Tuning a minibinder against the viral lectin-like protein A7

The starting design was a 79-residue minibinder modelled against the C-type lectin domain of putative C-type lectin protein A7 from Alcelaphine herpesvirus 1. It sat with its third strand paired to a target strand and with its first and third helices resting on the surrounding surface.

Target sequence: GQKACYYVPPKTYSFQNCFFACKNISKCFYLYTPQNITDPFFDHTLRDQDIWIGTFFKKLNAALSTIDNNFDYTAWDELSVYCAYLTRRSRSTVYFTDCTTSKLCLCG

Starting binder sequence: MRVEGYFIDYKGNKFLIVIDEREIAAVRVDSVEAAEVIFESSPALRRMYREVKHISEERNEEKEKLLERFLEELGIELP

Structure prediction before any mutation:
């Protein structure tokens, strides 16, 4: 079985505040990226709340995608950032959404 | 379309960074193998990861700066 090193604080937080909440529990705890997203642990945790995990992603807008093969770091501020979460509605899928919404924190 | 992979250790935190001309993804994981679940389970990132041919583990200042900008935007300070 998987080692039980996870902790989920009882409150919900933004993605950023999940990092702080996890570190307040332990200096070694960070927002964790689980190896098994279908772990039955999540069946009990995700009853009516989604949970942030330690993954994030930044998407270039479509206009920048037409620039020939060169990544243009000068357009960085125009990019949107998205953060990863798990949800009961689809336990086999990782979704991304606006990082400021409130969700549980998966600390580990 | 070219997809580049970088597995870097930044301030004691390991990240797999995957980049093409449209998107940049960063996954905080202890190994490349651990990241696969996240990429394969995400419709948004699946195509990108499947096109990665090589993952560099060499130090890369440019990609470290990119990760710093990600973290600053998210308001996260690593120790």
């Amino acid at each position: 079985g998987q080692k039980a090193c996870y902790y989920v604080p009882p409150k919900t937080y933004s993605f950023q505040n999940c990092f702080f909440a996890c570190k307040n529990i332990s200096k070694c705890f960070y927002l964790y990226t689980p190896q098994n997203i279908t772990d039955p642990f999540f069946d009990h945790t995700l009853r009516d709340q989604d949970i942030w995990i330690g993954t994030f992603f930044k998407k270039l807008n479509a206009a920048l995608s037409t620039i020939d093969n060169n990544f243009d770091y000068t357009a960085w501020d125009e990019l949107s950032v998205y953060c990863a979460y798990l949800t009961r509605r689809s336990r086999s899928t990782v979704y991304f959404t606006d990082c400021t919404t409130s969700k549980l924190c998966l600390c580990g | 379309m070219r997809v580049e992979g970088y597995f870097i250790d930044y301030k004691g935190n390991k990240f797999l960074i995957v980049i093409d001309e449209r998107e940049i993804a960063a996954v905080r994981v202890d190994s490349v193998e651990a990241a696969e679940v996240i990429f394969e389970s995400s419709p948004a990132l699946r195509r990108m990861y499947r096109e990665v041919k090589h993952i560099s583990e060499e130090r890369n200042e440019e990609k470290e700066k990119l990760l710093e900008r990600f973290l600053e935007e998210l308001g996260i300070e690593l120790p």

Along the paired strands, binder Arg22, Ile24, Ala26 and Arg28 made backbone hydrogen bonds with target Leu60, Lys58, Phe56 and Gly54, respectively. The binder's first helix lay near target Thr33 and Gln35, while its third helix covered an aromatic surface that included target Phe15, Phe56, Tyr73 and Trp76.

All structures and binding outcomes here were computed, and none was measured. Each variant was made from the parent, meaning the best design up to that point, and compared with it.

Swapping leucine 71 to serine gave a weaker predicted binder. Leu71, in the third helix, had only grazed target Phe56, and the variant could not be placed reliably on the target. So slight a contact hardly explains the loss, but the leucine may have supported the binder's own helix packing in a way that a small polar serine could not.

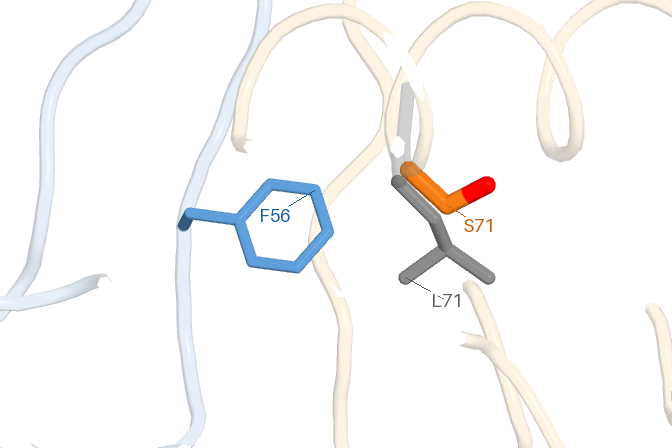
Leucine 71 to serine beside target Phe56, with the old side chain in gray, the new one in orange and the target residue in blue. Dashes in these pictures mark polar contacts in a single prediction; the discussion ignores those that don't recur across predictions.

When binding was computed for the alanine 26 to valine variant, the result was parity with the parent. Like alanine, valine at this third-strand position paired with the backbone of target Phe56 and packed against that residue. The extra methyl groups fitted but found no new partner, and the parent was kept.

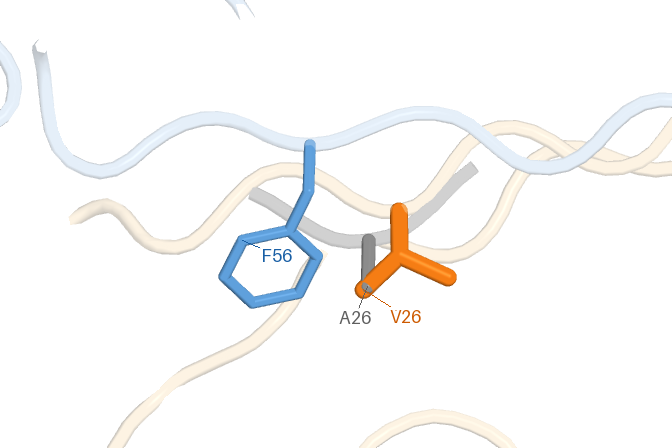
Alanine 26 to valine beside target Phe56.

With alanine 26 to leucine and phenylalanine 70 to tyrosine both present, the binder's predicted hold stayed about the same. The pose shifted, however: binder residue 26 now paired with target Lys58 instead of Phe56, and binder Ile24 with target Leu60. In the third helix, Phe70 had touched target Phe56, Phe57, Lys58 and Trp76, whereas Tyr70 met Leu60 and Leu79. Backbone hydrogen bonds are largely indifferent to sequence, which may have let the strand slide. Neither mutation was kept.

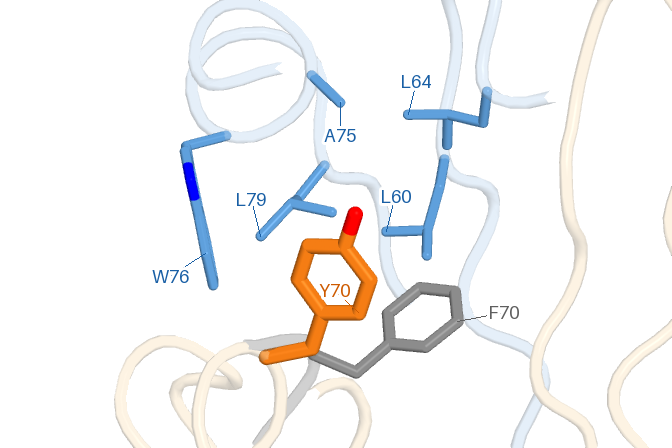
Phenylalanine 70 to tyrosine near target Leu60, Trp76 and Leu79, with the old binder laid onto the new pose.

For the binder carrying valine 29 to glutamine, predicted association was strongly disfavored relative to the parent. Val29, in the loop just after the pairing strand, had rested on target Thr33, and the variant had no dependable pose. A compact nonpolar side chain may have seated the end of the strand better than a long polar one.

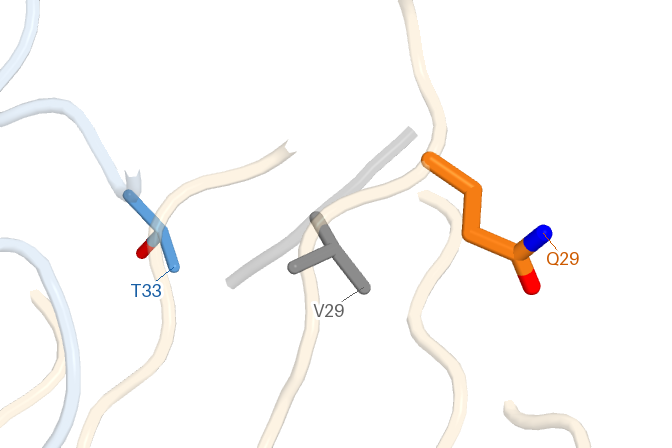
Valine 29 to glutamine beside target Thr33, with the variant laid onto the parent's pose.

The computed effect of serine 41 to tryptophan on binding was neutral. This first-helix position kept its backbone hydrogen bond with target Val94, and the new ring reached target Ile37, Thr38 and Ser92. Covering more surface did not by itself improve the prediction, so serine stayed.

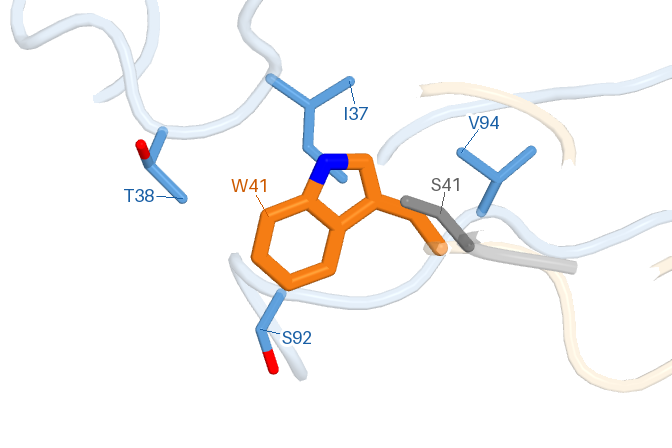
Serine 41 to tryptophan among target Ile37, Thr38, Ser92 and Val94.

Changing arginine 22 to lysine left a design expected to bind much like the parent. This loop residue lost its contact with target Ser65 but kept its backbone bond with target Leu60, which needs no particular side chain. The lysine was not adopted.

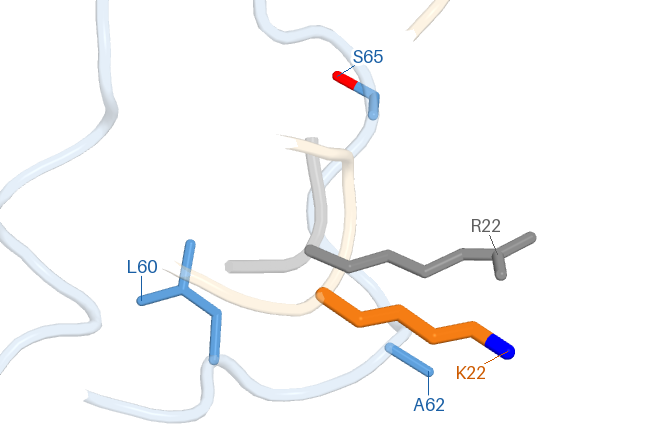
Arginine 22 to lysine near target Leu60, Ala62 and Ser65.

Modelled binding of the glutamate 73 to tryptophan variant came out level with the parent. Glu73, in the third helix, had formed a salt bridge with target Lys58 and touched target Val81. The tryptophan lay against target Tyr73 and Trp76 instead. Aromatic packing may have roughly repaid the lost charge pair, and glutamate remained.

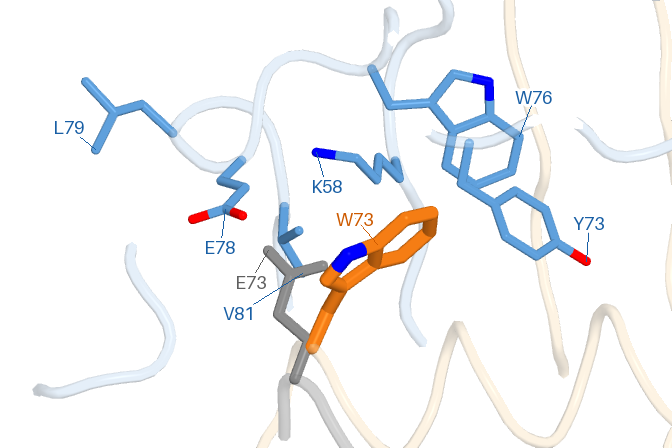
Glutamate 73 to tryptophan near target Lys58, Tyr73, Trp76 and Val81.

Once valine 37 to leucine and glutamate 62 to tyrosine were in place, the predicted grip held steady. In the first helix, Leu37 packed against target Gln35, which valine had only brushed. In the third, Tyr62 gave up glutamate's contact with target Tyr73 and scarcely reached target Asn70. The changes may have cancelled, or each may have mattered little, and neither was carried forward.

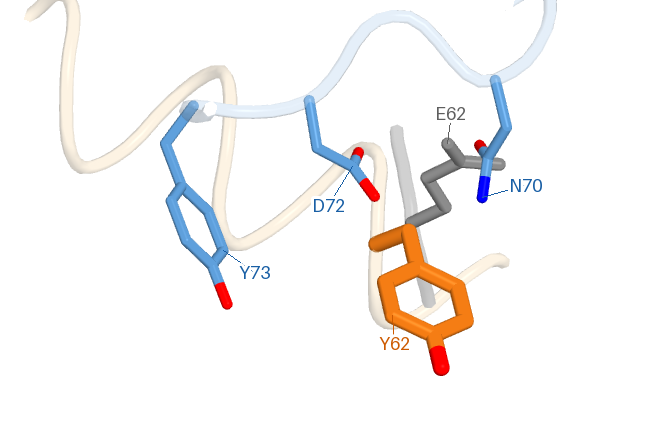
Glutamate 62 to tyrosine near target Asn70, Asp72 and Tyr73.

For the variant combining isoleucine 24 to arginine with leucine 66 to isoleucine, modelled association was far less favorable than for the parent. Ile24 on the pairing strand had packed against target Phe71 and Trp76, and Leu66 in the third helix against target Tyr73 and Trp76. No trustworthy pose emerged afterward. Pushing a charge into this aromatic patch was a plausible cause, but isoleucine also suits helices less well than leucine, and the mutations were not tested separately.

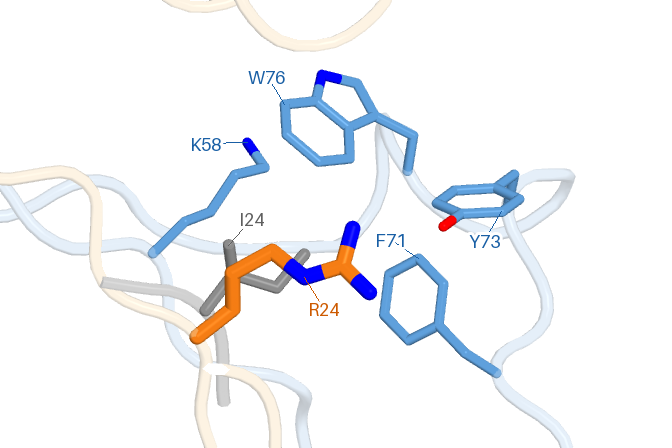
Isoleucine 24 to arginine near target Lys58, Phe71, Tyr73 and Trp76, with the variant laid onto the parent's pose.

The joint effect of leucine 74 to glycine and glycine 75 to threonine was predicted to be neutral. Leu74, at the end of the third helix, had packed against target Phe15, Phe56, Val81 and Cys99, and Gly75 had hydrogen bonded to target Gln16. Their replacements hardly met the target, and binder Glu73 lost its salt bridge. New contacts, such as binder Ile76 on target Phe56, may have compensated. The parent stood.

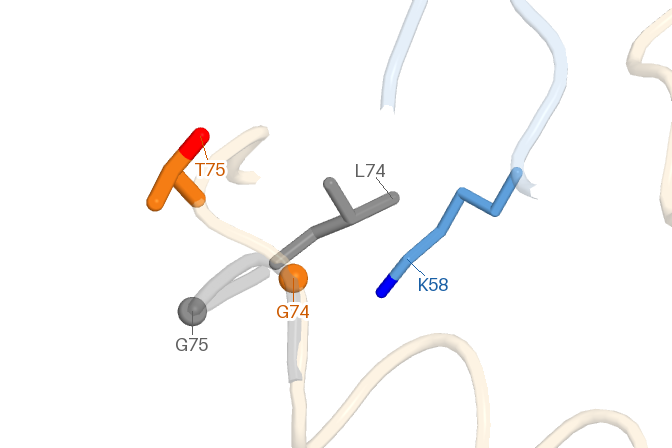
Leucine 74 to glycine and glycine 75 to threonine near target Lys58, with the old binder laid onto the new pose.

Swapping leucine 45 to isoleucine and leucine 74 to tryptophan produced a binder of about the same predicted strength. Loop residue 45 still lay against target Phe57 and Phe96. Trp74 kept target Val81 and Cys99 but traded Phe15 and Phe56 for Gln16. Neither mutation was retained, and position 74 appeared tolerant of very different sizes.

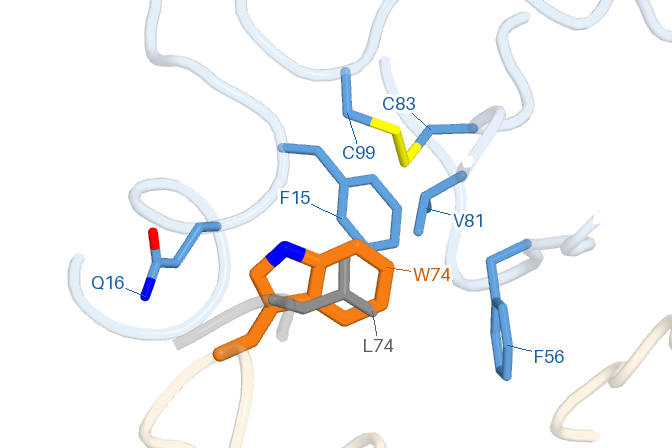
Leucine 74 to tryptophan among target Phe15, Gln16, Phe56, Val81 and Cys99.

When arginine 28 to phenylalanine and phenylalanine 70 to methionine were examined together, the result was a gain in predicted binding. Phe28 preserved arginine's backbone bonds to target Thr33 and Gly54 and its packing on Tyr30, and added packing on target Phe19, Gly54 and Phe56. Met70 still touched target Phe56, Phe57 and Trp76, though no longer Lys58. A phenyl ring probably suited the aromatic surroundings of position 28 better than a charge, but the flexible methionine may also have helped. Both mutations entered the new parent.

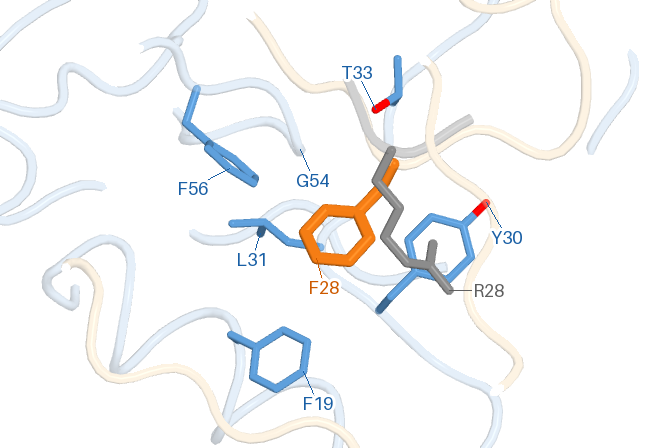
Arginine 28 to phenylalanine among target Phe19, Tyr30, Thr33, Gly54 and Phe56.

With glutamate 23 to isoleucine added, the modelled hold on the target tightened. In this parent, Glu23 on the pairing strand lay against target Phe57, and Ile23 did the same. The likely difference was chemical: isoleucine favors strands and offers an aromatic ring a nonpolar neighbor in place of a charged one. This variant became the parent.

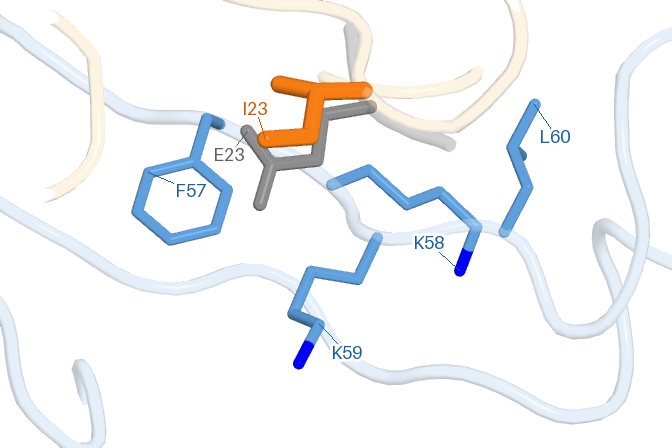
Glutamate 23 to isoleucine alongside target Phe57, Lys58, Lys59 and Leu60.

For the binder carrying arginine 22 to tyrosine, computed association was on par with the parent. Tyr22 kept the backbone bond with target Leu60 and added packing on target Asn61, Leu64 and Ile67. Meanwhile, binder Leu66 and Arg69 lost contact with target Trp76, which may have offset the additions. Arginine was kept.

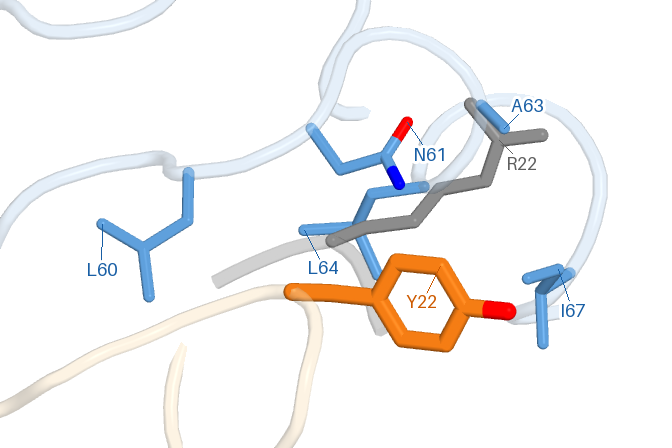
Arginine 22 to tyrosine near target Leu60, Asn61, Leu64 and Ile67.

Judged against the parent, valine 37 to threonine had a neutral effect on predicted binding. Threonine, similar in shape but more polar, sat against target Gln35, where valine had made only glancing contact. As with leucine earlier, closer contact here brought no evident benefit, and valine stayed.

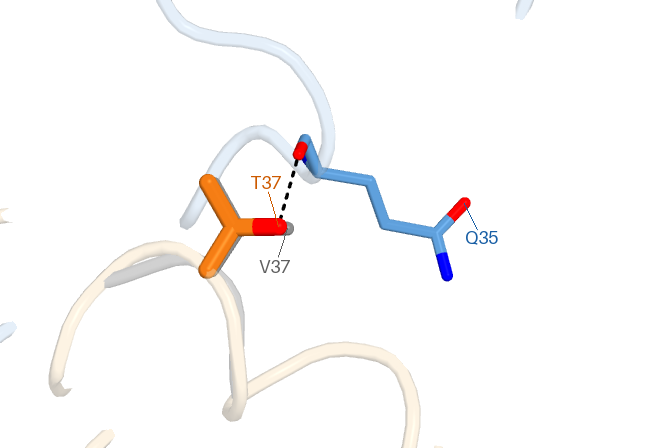
Valine 37 to threonine beside target Gln35.

Changing alanine 26 to valine in the current parent gave a stronger predicted binder, and the mutation was kept. Residue 26 again held its backbone bond and packing with target Phe56. Elsewhere, binder Arg2 gained a salt bridge with target Asp68, binder Asn13 a hydrogen bond to target Lys23, and binder Phe28 a contact with target Leu31, while binder Val27 and Met70 lost target Thr55 and Phe57, respectively. The local contacts did not explain why a previously neutral mutation now helped. Perhaps the strand-favoring valine paid off only once its surroundings had changed, which is a reason to retest neutral mutations in a new parent.

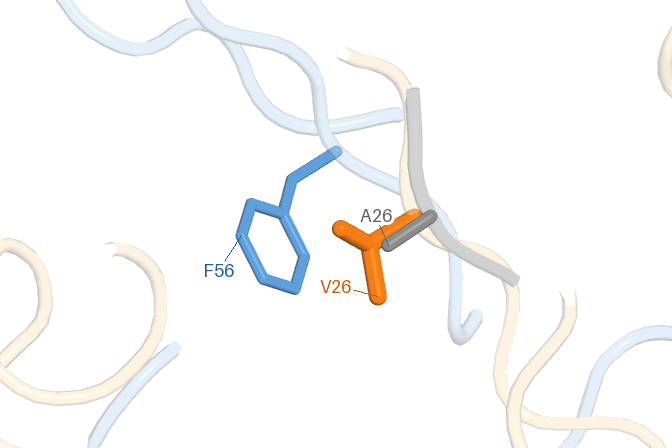
Alanine 26 to valine in the updated parent, beside target Phe56.

This variant was the best design overall and was predicted to bind far better than the start. It carried glutamate 23 to isoleucine, alanine 26 to valine, arginine 28 to phenylalanine and phenylalanine 70 to methionine.

Final binder sequence: MRVEGYFIDYKGNKFLIVIDERIIAVVFVDSVEAAEVIFESSPALRRMYREVKHISEERNEEKEKLLERMLEELGIELP

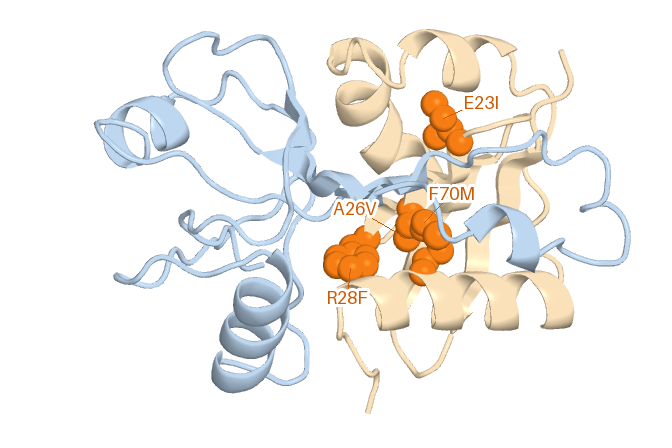
The whole final complex, with the target in pale blue, the binder in pale orange and the side chains that differ from the start as orange spheres.

For this target, the predictions favored a binder strand paired with the target backbone from Gly54 to Leu60 and bearing nonpolar side chains. That meant isoleucine at binder position 23 against target Phe57, isoleucine at 24 against Phe71, valine at 26 against Phe56 once the other changes were present, and phenylalanine at 28 among Phe19, Tyr30 and Phe56. The phenylalanine was favored together with binder Met70, which joined Leu66 in covering target Trp76. Binder positions 22, 37, 41, 73 and 74 accepted other side chains without predicted gain, even where bulk added contacts. The changes to avoid, by these predictions, were polar or charged replacements of nonpolar binder residues: glutamine at 29, serine at 71 and probably arginine at 24, which was tested only alongside isoleucine at 66.